Designing a minibinder against Vibrio Cmr5

How does a small protein hold on to a surface that is partly oily and partly charged? The target here is Cmr5, a CRISPR type III-B/RAMP module-associated protein from Vibrio, and its site is a set of helices where aromatic and aliphatic side chains lie among acids and bases. A binder has to cover the nonpolar parts without stranding charges away from water. Every structure and outcome here comes from prediction, and no binding has been measured.

The target sequence is: MSEILLSHQRAMHCYDQLNITDKDTLENYETTVAGMPAFLRNNGLLHFIALLTQKSDHTAYKFCLDALEQWLTKQSWTDYRADEKKTLYQYLLEHETMTTQEHIAIENEVNELLVWLKSLLRAKKTMSAQQAQKTSTAGGKE

The starting binder, 71 residues long, is: NFSESEKKRIKEFIKLLKVLLKELEKAIEAAKKAKGGKDEPAAFADFDDDDERLAPELRELMKYTKELLSQ

A model of the two together, with the target as the first chain:
Amino acid sequence: MSEILLSHQRAMHCYDQLNITDKDTLENYETTVAGMPAFLRNNGLLHFIALLTQKSDHTAYKFCLDALEQWLTKQSWTDYRADEKKTLYQYLLEHETMTTQEHIAIENEVNELLVWLKSLLRAKKTMSAQQAQKTSTAGGKE
Amino acid sequence: NFSESEKKRIKEFIKLLKVLLKELEKAIEAAKKAKGGKDEPAAFADFDDDDERLAPELRELMKYTKELLSQ
């Protein structure tokens, strides 16, 4: 029960980040994020977050980094807060304030969110292509 | 507890999840046919361990999300 609630919360968080209507932007984000879960698994959390931080002047990388930071800020089991003076990369480098358990938990959440972002971006591309072939009804205006 | 705008957002979310589920089902089926070695390379490139793990989670999630909306 709590696992399905957490799964829903992760997926909804990622969905809320997908306010992208431009086809070229959506394509760029999907292409950029698609390889990220494998990169994390092959290189580890610190290297992956360093990459995102280094490339955060590019909108697709900043999109991903912001989504991850905002999610982690909501988690009660970590002291990381995105609105403080430290980046997530700086936080991960602070050996004295983070246990191995917290590091593993952060890596798990990053992996889960990357999988959702990758999959939802791919689905949104498909849905946007389908929508372009017919007029969407602006429903629900009361 | 949901406002009308939140209900609309959740309904749009469910629509996106349905598209995702169809894509995963197609990828799984294509992976099965790739064992036969016929229509293989491009379909295989779209399916990975993340997709395989996500499919059962997605089905459970859609059920949960629909229940939330019905309250």
């Amino acid at each position: 029960m709590s696992e399905i609630l957490l799964s829903h919360q992760r997926a909804m968080h990622c969905y809320d980040q997908l306010n992208i209507t431009d086809k070229d932007t959506l394509e760029n984000y999907e292409t950029t994020v698609a390889g990220m879960p494998a990169f994390l698994r092959n290189n580890g959390l610190l290297h992956f977050i360093a990459l995102l931080t280094q490339k955060s002047d590019h909108t697709a990388y900043k999109f991903c980094l912001d989504a991850l930071e905002q999610w982690l800020t909501k988690q009660s089991w970590t002291d990381y807060r995105a609105d403080e003076k430290k980046t997530l990369y700086q936080y991960l480098l602070e050996h004295e304030t983070m246990t191995t358990q917290e590091h593993i938990a952060i890596e798990n959440e990053v992996n889960e969110l990357l999988v959702w972002l990758k999959s939802l971006l791919r689905a949104k591309k498909t849905m946007s292509a389908q929508q372009a072939q017919k007029t969407s009804t602006a429903g629900g205006k009361e | 507890n949901f406002s009308e705008s939140e209900k609309k957002r959740i309904k749009e979310f469910i629509k996106l999840l349905k598209v995702l589920l169809k894509e995963l089902e197609k990828a799984i089926e294509a992976a099965k046919k790739a064992k036969g070695g016929k229509d293989e390379p491009a379909a295989f490139a779209d399916f990975d361990d993340d997709d395989e793990r996500l499919a059962p989670e997605l089905r459970e999630l859609m059920k949960y999300t629909k229940e939330l909306l019905s309250q």

The binder meets the site with two helices and a loop. Each step mutates the best design so far and is compared with it.

What happens if the first helix takes E12Q and F13A? Predicted affinity is far lower, and the starting design stays. E12 only grazes the target's Y15, whereas F13 rests against its A11, M12 and Y15. The variant cannot be placed reliably on the target. Losing the aromatic ring is the likelier cause, though the mutations are not separated.

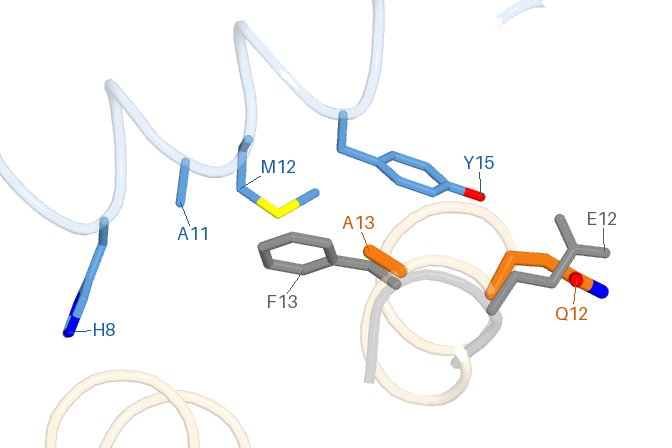
F13A and E12Q near the target's H8, A11, M12 and Y15, with old side chains in gray, new ones in orange and target residues in blue. Dashes in these pictures mark polar contacts in a single prediction; the text goes by what most predictions agree on, which may be fewer bonds.

How does L58V, in the second helix, fare? It is expected to enhance affinity and is carried forward. Leucine and valine both lie against the target's W116, while binder D46 loses a backbone hydrogen bond to the target's R122 and binder Y64 leaves its L5. The shorter side chain may fit the tryptophan better, but the contacts do not explain the gain.

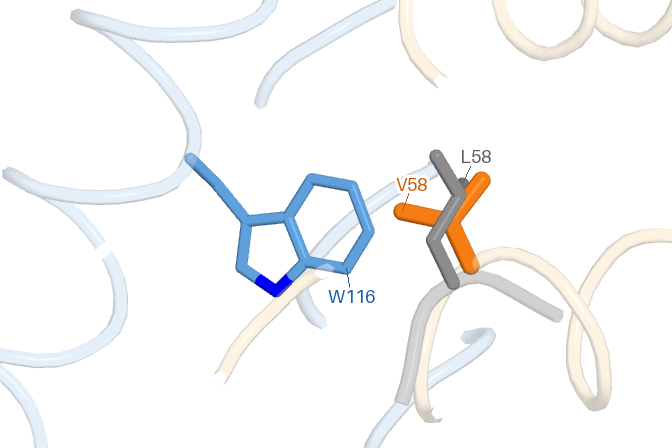
L58V beside the target's W116.

What about V19Y, D48N, D50N and R53H together? The variant is predicted to bind more weakly and is dropped. In the first helix, tyrosine keeps the target's M127 and hydrogen-bonds to its Q130, but gives up valine's contacts with A123 and T126. The other mutations, in the loop and second helix, erase salt bridges to the target's R41, K118 and E112. Poorer packing, lost charge pairing or both could be responsible.

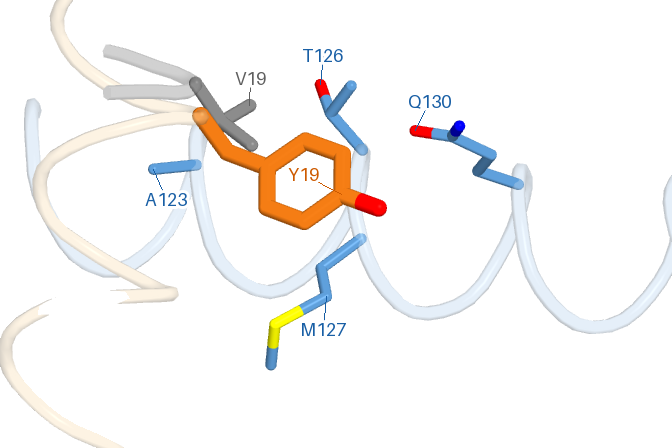
V19Y with the target's A123, T126, M127 and Q130.

Does V19L alone make a difference? It is expected to hurt, so valine stays. Leucine touches the same target residues, A123, T126 and M127, while nearby binder E23 loses its salt bridge to the target's R122. Extra bulk may nudge the helix, which would also fit the tyrosine result.

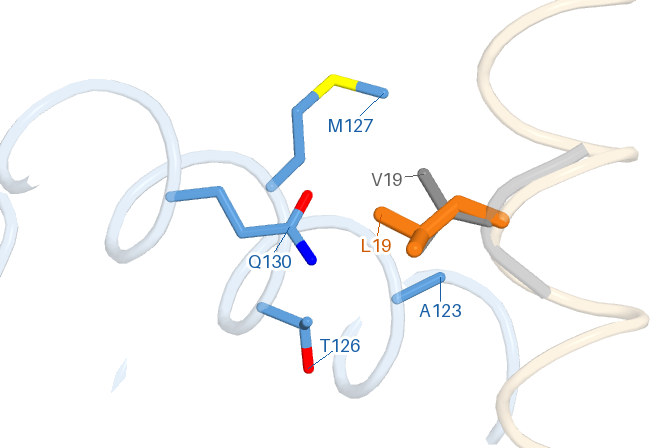
V19L with the target's A123, T126, M127 and Q130.

What does L61Y do in the second helix? It is expected to reduce affinity sharply and is not kept. Leucine touches the target's H8 and W116, whereas tyrosine touches H8 and A11. The long, hydroxyl-tipped ring apparently cannot take leucine's place against the tryptophan.

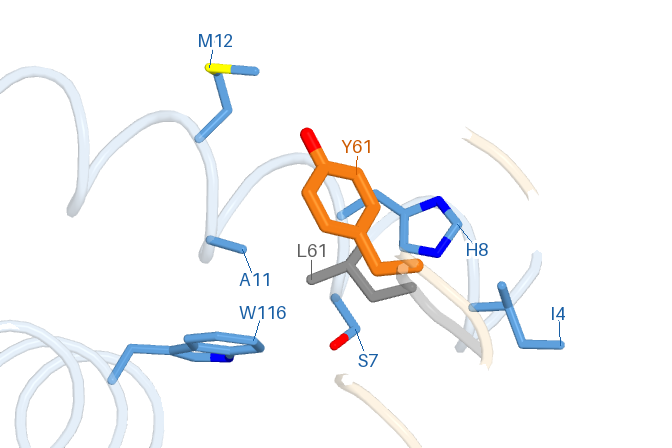
L61Y among the target's I4, S7, H8, A11, M12 and W116.

And L17A with E57N, one in each helix? The pair is far inferior by the score and is discarded. L17 brushes the target's W116 and L120, and alanine makes no lasting contact. E57 hydrogen-bonds to the target's S7 and lies against W116, but asparagine only skims them. Binder L61 also leaves W116. Thinner cover on that ring may outweigh any relief from removing an acid near the target's E112.

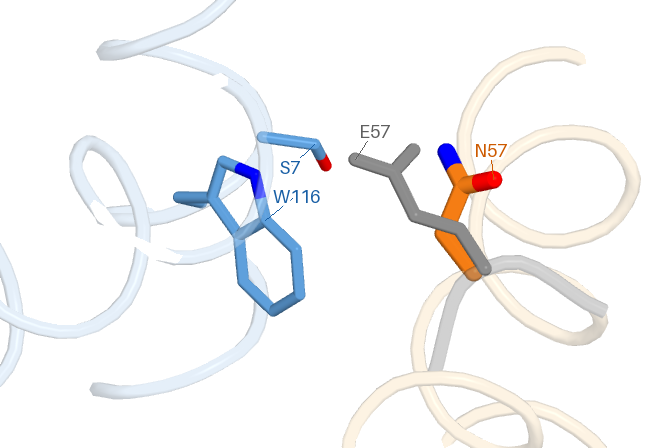
E57N near the target's S7 and W116.

How does the binder respond to L16K and E57L? Predicted affinity falls steeply, and neither is retained. L16 sits in the first helix among the target's Y15, L120, A123, K124 and M127, and E57 supplies the hydrogen bond to its S7. The variant has no dependable modelled placement. A charge in that largely oily patch is a plausible culprit, although E57L may contribute.

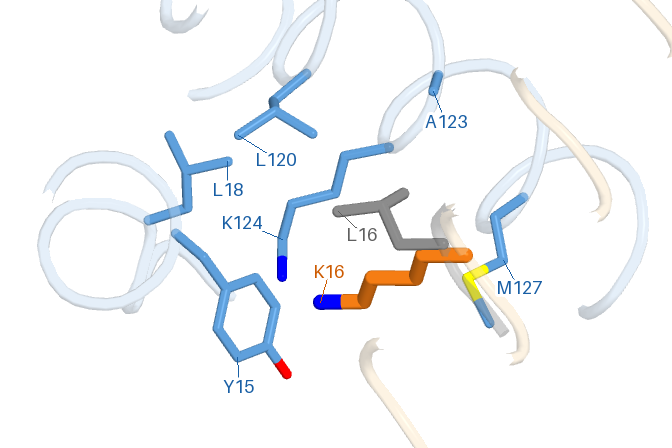
L16K, laid onto the earlier design's pose, with the target's Y15, L18, L120, A123, K124 and M127.

What if that position takes L16Y instead? The design is predicted to bind much more weakly, and leucine remains. Tyrosine still reaches the target's Y15, K124 and M127, but misses L120 and A123. This suggests that the patch selects for shape as well as nonpolar character.

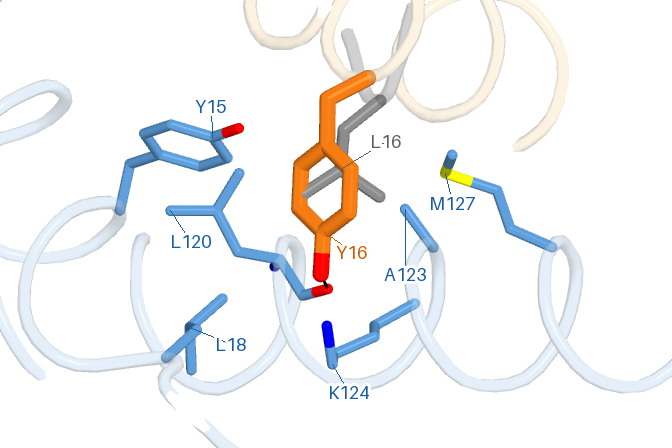
L16Y with the target's Y15, L18, L120, A123, K124 and M127.

What comes of K8E and E23N in the first helix? Predicted affinity is higher, and both join the best design so far. Binder position 8 has no lasting target contact either way. N23 keeps the hydrogen bond to the target's T126 but gives up the salt bridge to R122, and binder D50 loses its bridge to the target's K118. Meanwhile, binder L20 and Y64 gain contact with the target's W116 and M12, respectively. Those bridges appear dispensable here, but neither mutation can claim the gain alone.

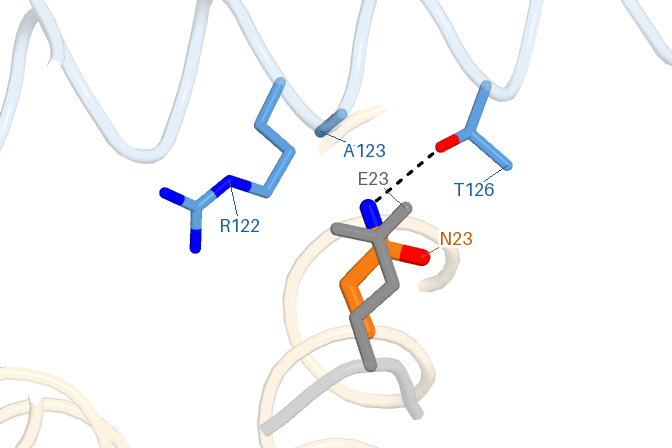
E23N near the target's R122, A123 and T126.

Where do E12G and E57N lead? They are expected to reduce affinity and are set aside. Glycine, like glutamate, only grazes the target's Y15. N57 lies against the target's W116 and removes the like charge near E112, but loses the hydrogen bond to S7. That loss may matter, though glycine could also loosen the first helix.

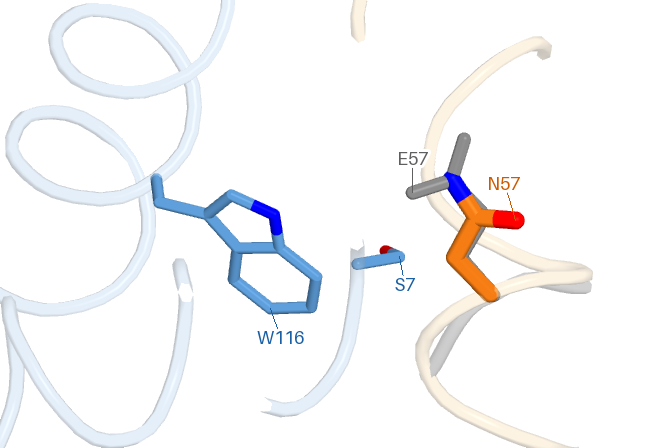
E57N beside the target's S7 and W116.

What is the effect of L16S with L20R? The variant is far inferior by the score and goes no further. L16 fills the patch around the target's L120, and L20, a helical turn away, meets its W116, S119 and A123. With a small polar group and a large charged one in their places, the prediction finds no trustworthy binding arrangement. Probably too much nonpolar surface is gone.

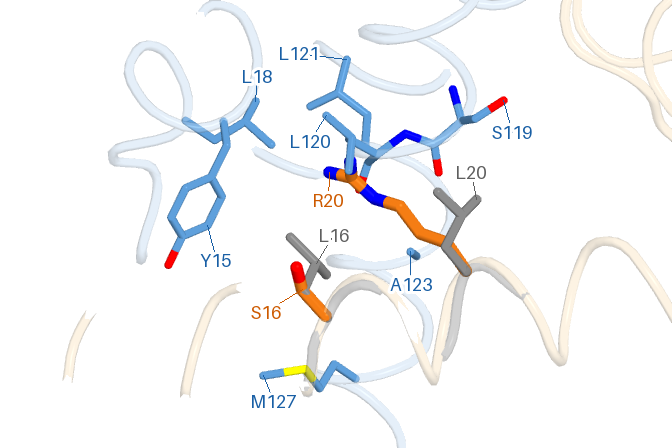
L16S and L20R, laid onto the earlier design's pose, with the target's Y15, L18, S119, L120, L121, A123 and M127.

How about F13E with D46W in the loop? The pair is expected to hurt badly and is dropped. Glutamate keeps the target's M12 but loses phenylalanine's contact with Y15. D46 only brushes the target's R41, while tryptophan settles against its K118 and R122. As with F13A, losing the ring is a reasonable suspect, but again a second mutation clouds the cause.

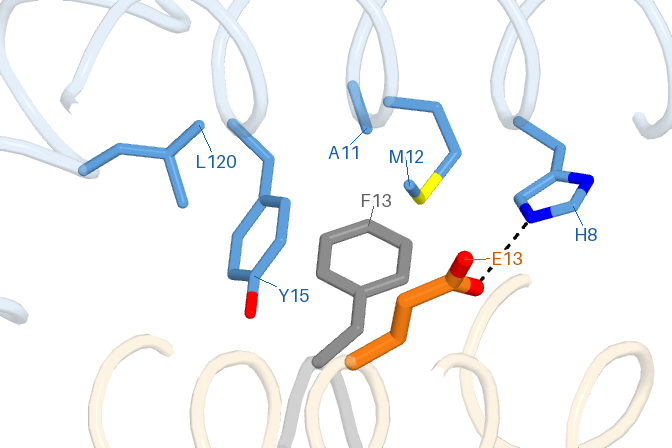
F13E among the target's H8, A11, M12, Y15 and L120.

What follows from K7R and L54A? Predicted affinity is much lower, so neither is kept. Binder position 7 stays clear of the target. L54, in the second helix, covers the target's V115 and W116, and alanine holds neither. Binder V58 also leaves W116, and binder R53 loses its bridge to the target's E112. The leucine probably helps seat this whole stretch.

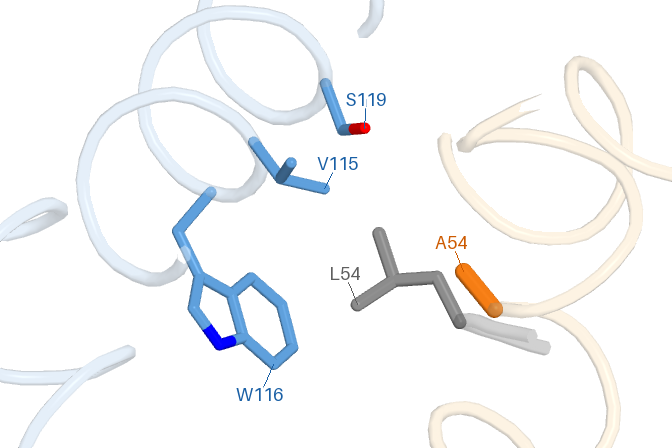
L54A near the target's V115, W116 and S119.

What does L54E do on its own? It too is expected to reduce affinity greatly, and leucine stays. Glutamate touches the target's V115 and gains a hydrogen bond to S119, but loses W116, and the bridge from binder R53 again disappears. A new polar contact seems a poor trade for nonpolar cover on the tryptophan.

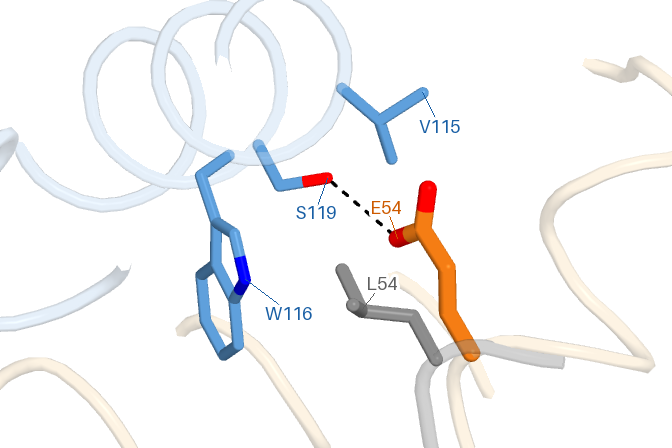
L54E near the target's V115, W116 and S119.

How do F13W, V19L, D50W and E57W fare together? The variant is predicted to bind far more weakly and is rejected. W13 adds the target's A11 and L120 to its contacts, and W50 adds N111. However, L19 retains only the target's M127, W57 loses the hydrogen bond to S7, and the binder shifts on the site. The combined bulk may prevent the helices from seating as before.

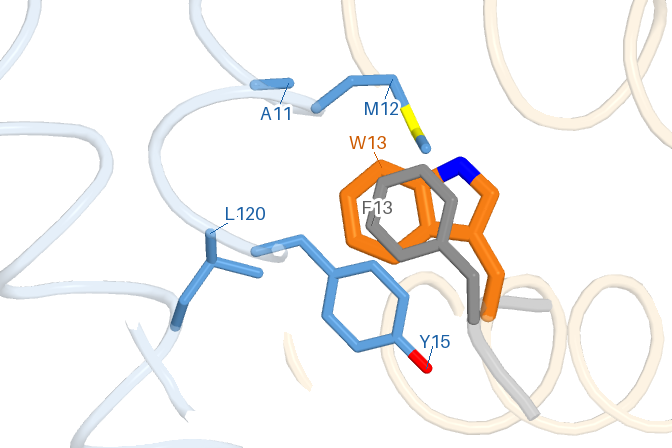
F13W with the target's A11, M12, Y15 and L120.

Does N23Q change anything? Predicted affinity is about the same, and asparagine is retained. Glutamine preserves the hydrogen bond to the target's T126 and adds contact with R122 and A123, while binder L20 and Y64 lose the target's W116 and M12. Either amide seems adequate.

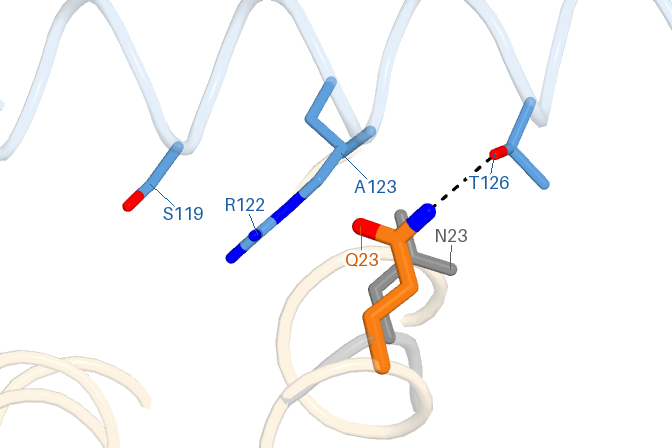
N23Q with the target's S119, R122, A123 and T126.

What happens with E12G, L20A, T65S and E67D? The design is predicted to bind more tightly and becomes the best design so far. G12 still grazes the target's Y15. A20 trades leucine's closer packing for light contact with the target's S119, L120 and A123. In the second helix, S65 now brushes the target's H8, and position 67 stays away. Binder F13 gains the target's A11 and a backbone hydrogen bond to Y15, and binder R9 moves from Y15 to M12. Smaller side chains may let the first helix settle, though no single mutation earns the credit. Since E12G is tolerated here, E57N looks the likelier liability in their earlier pairing.

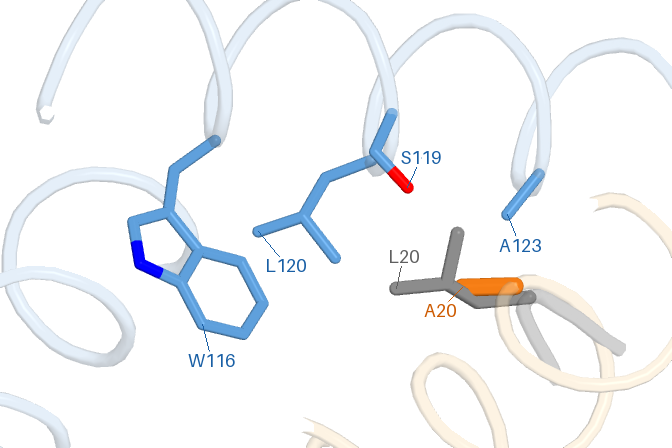
L20A with the target's W116, S119, L120 and A123.

What about R9A, K15P, E57N and V58A? They are expected to hurt and are not adopted. A9 loses arginine's salt bridge to the target's D16, and P15 barely reaches its M127, with proline also liable to disturb the helix. N57 keeps the hydrogen bond to the target's S7 but leaves W116, which A58 only skims. Any of these could contribute, and keeping the S7 bond is evidently not enough.

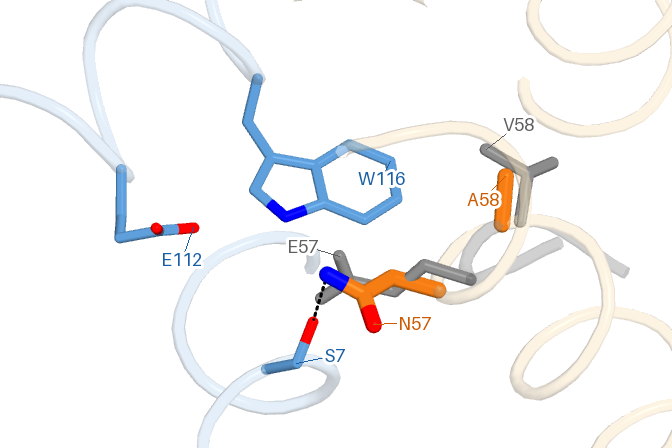
E57N and V58A near the target's S7, E112 and W116.

The overall best design therefore carries K8E, E12G, L20A, E23N, L58V, T65S and E67D. It is far superior to the start by the score, and its interface is predicted with confidence.

Its sequence is: NFSESEKERIKGFIKLLKVALKNLEKAIEAAKKAKGGKDEPAAFADFDDDDERLAPEVRELMKYSKDLLSQ

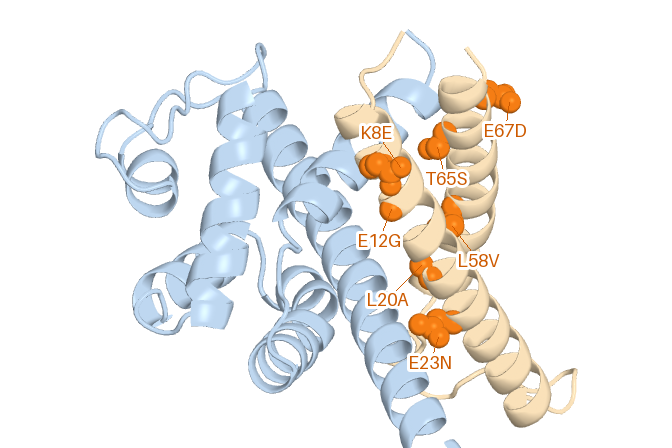
The final complex, with the target in pale blue, the binder in pale orange and side chains that differ from the start as orange spheres.

What, then, does this target want? The predictions favor aliphatic side chains around its W116, with leucine at binder positions 54 and 61, valine at 58 and support from L17. On the first helix, they favor L16 in the patch around the target's L120 and A123, compact V19 against its T126 and M127, and probably F13 against its M12 and Y15. Position 20 can be as small as alanine.

Around this core, the favored design has an amide at 23 for the target's T126 and keeps E57 for its S7, despite the nearby E112. Binder R9, D48, D50 and R53 pair with the target's D16, K118, R41 and E112, respectively, although their separate worth is untested. The predictions argue against putting charges into the nonpolar core, trimming L54, enlarging V19, or replacing leucine with tyrosine at 16 or 61.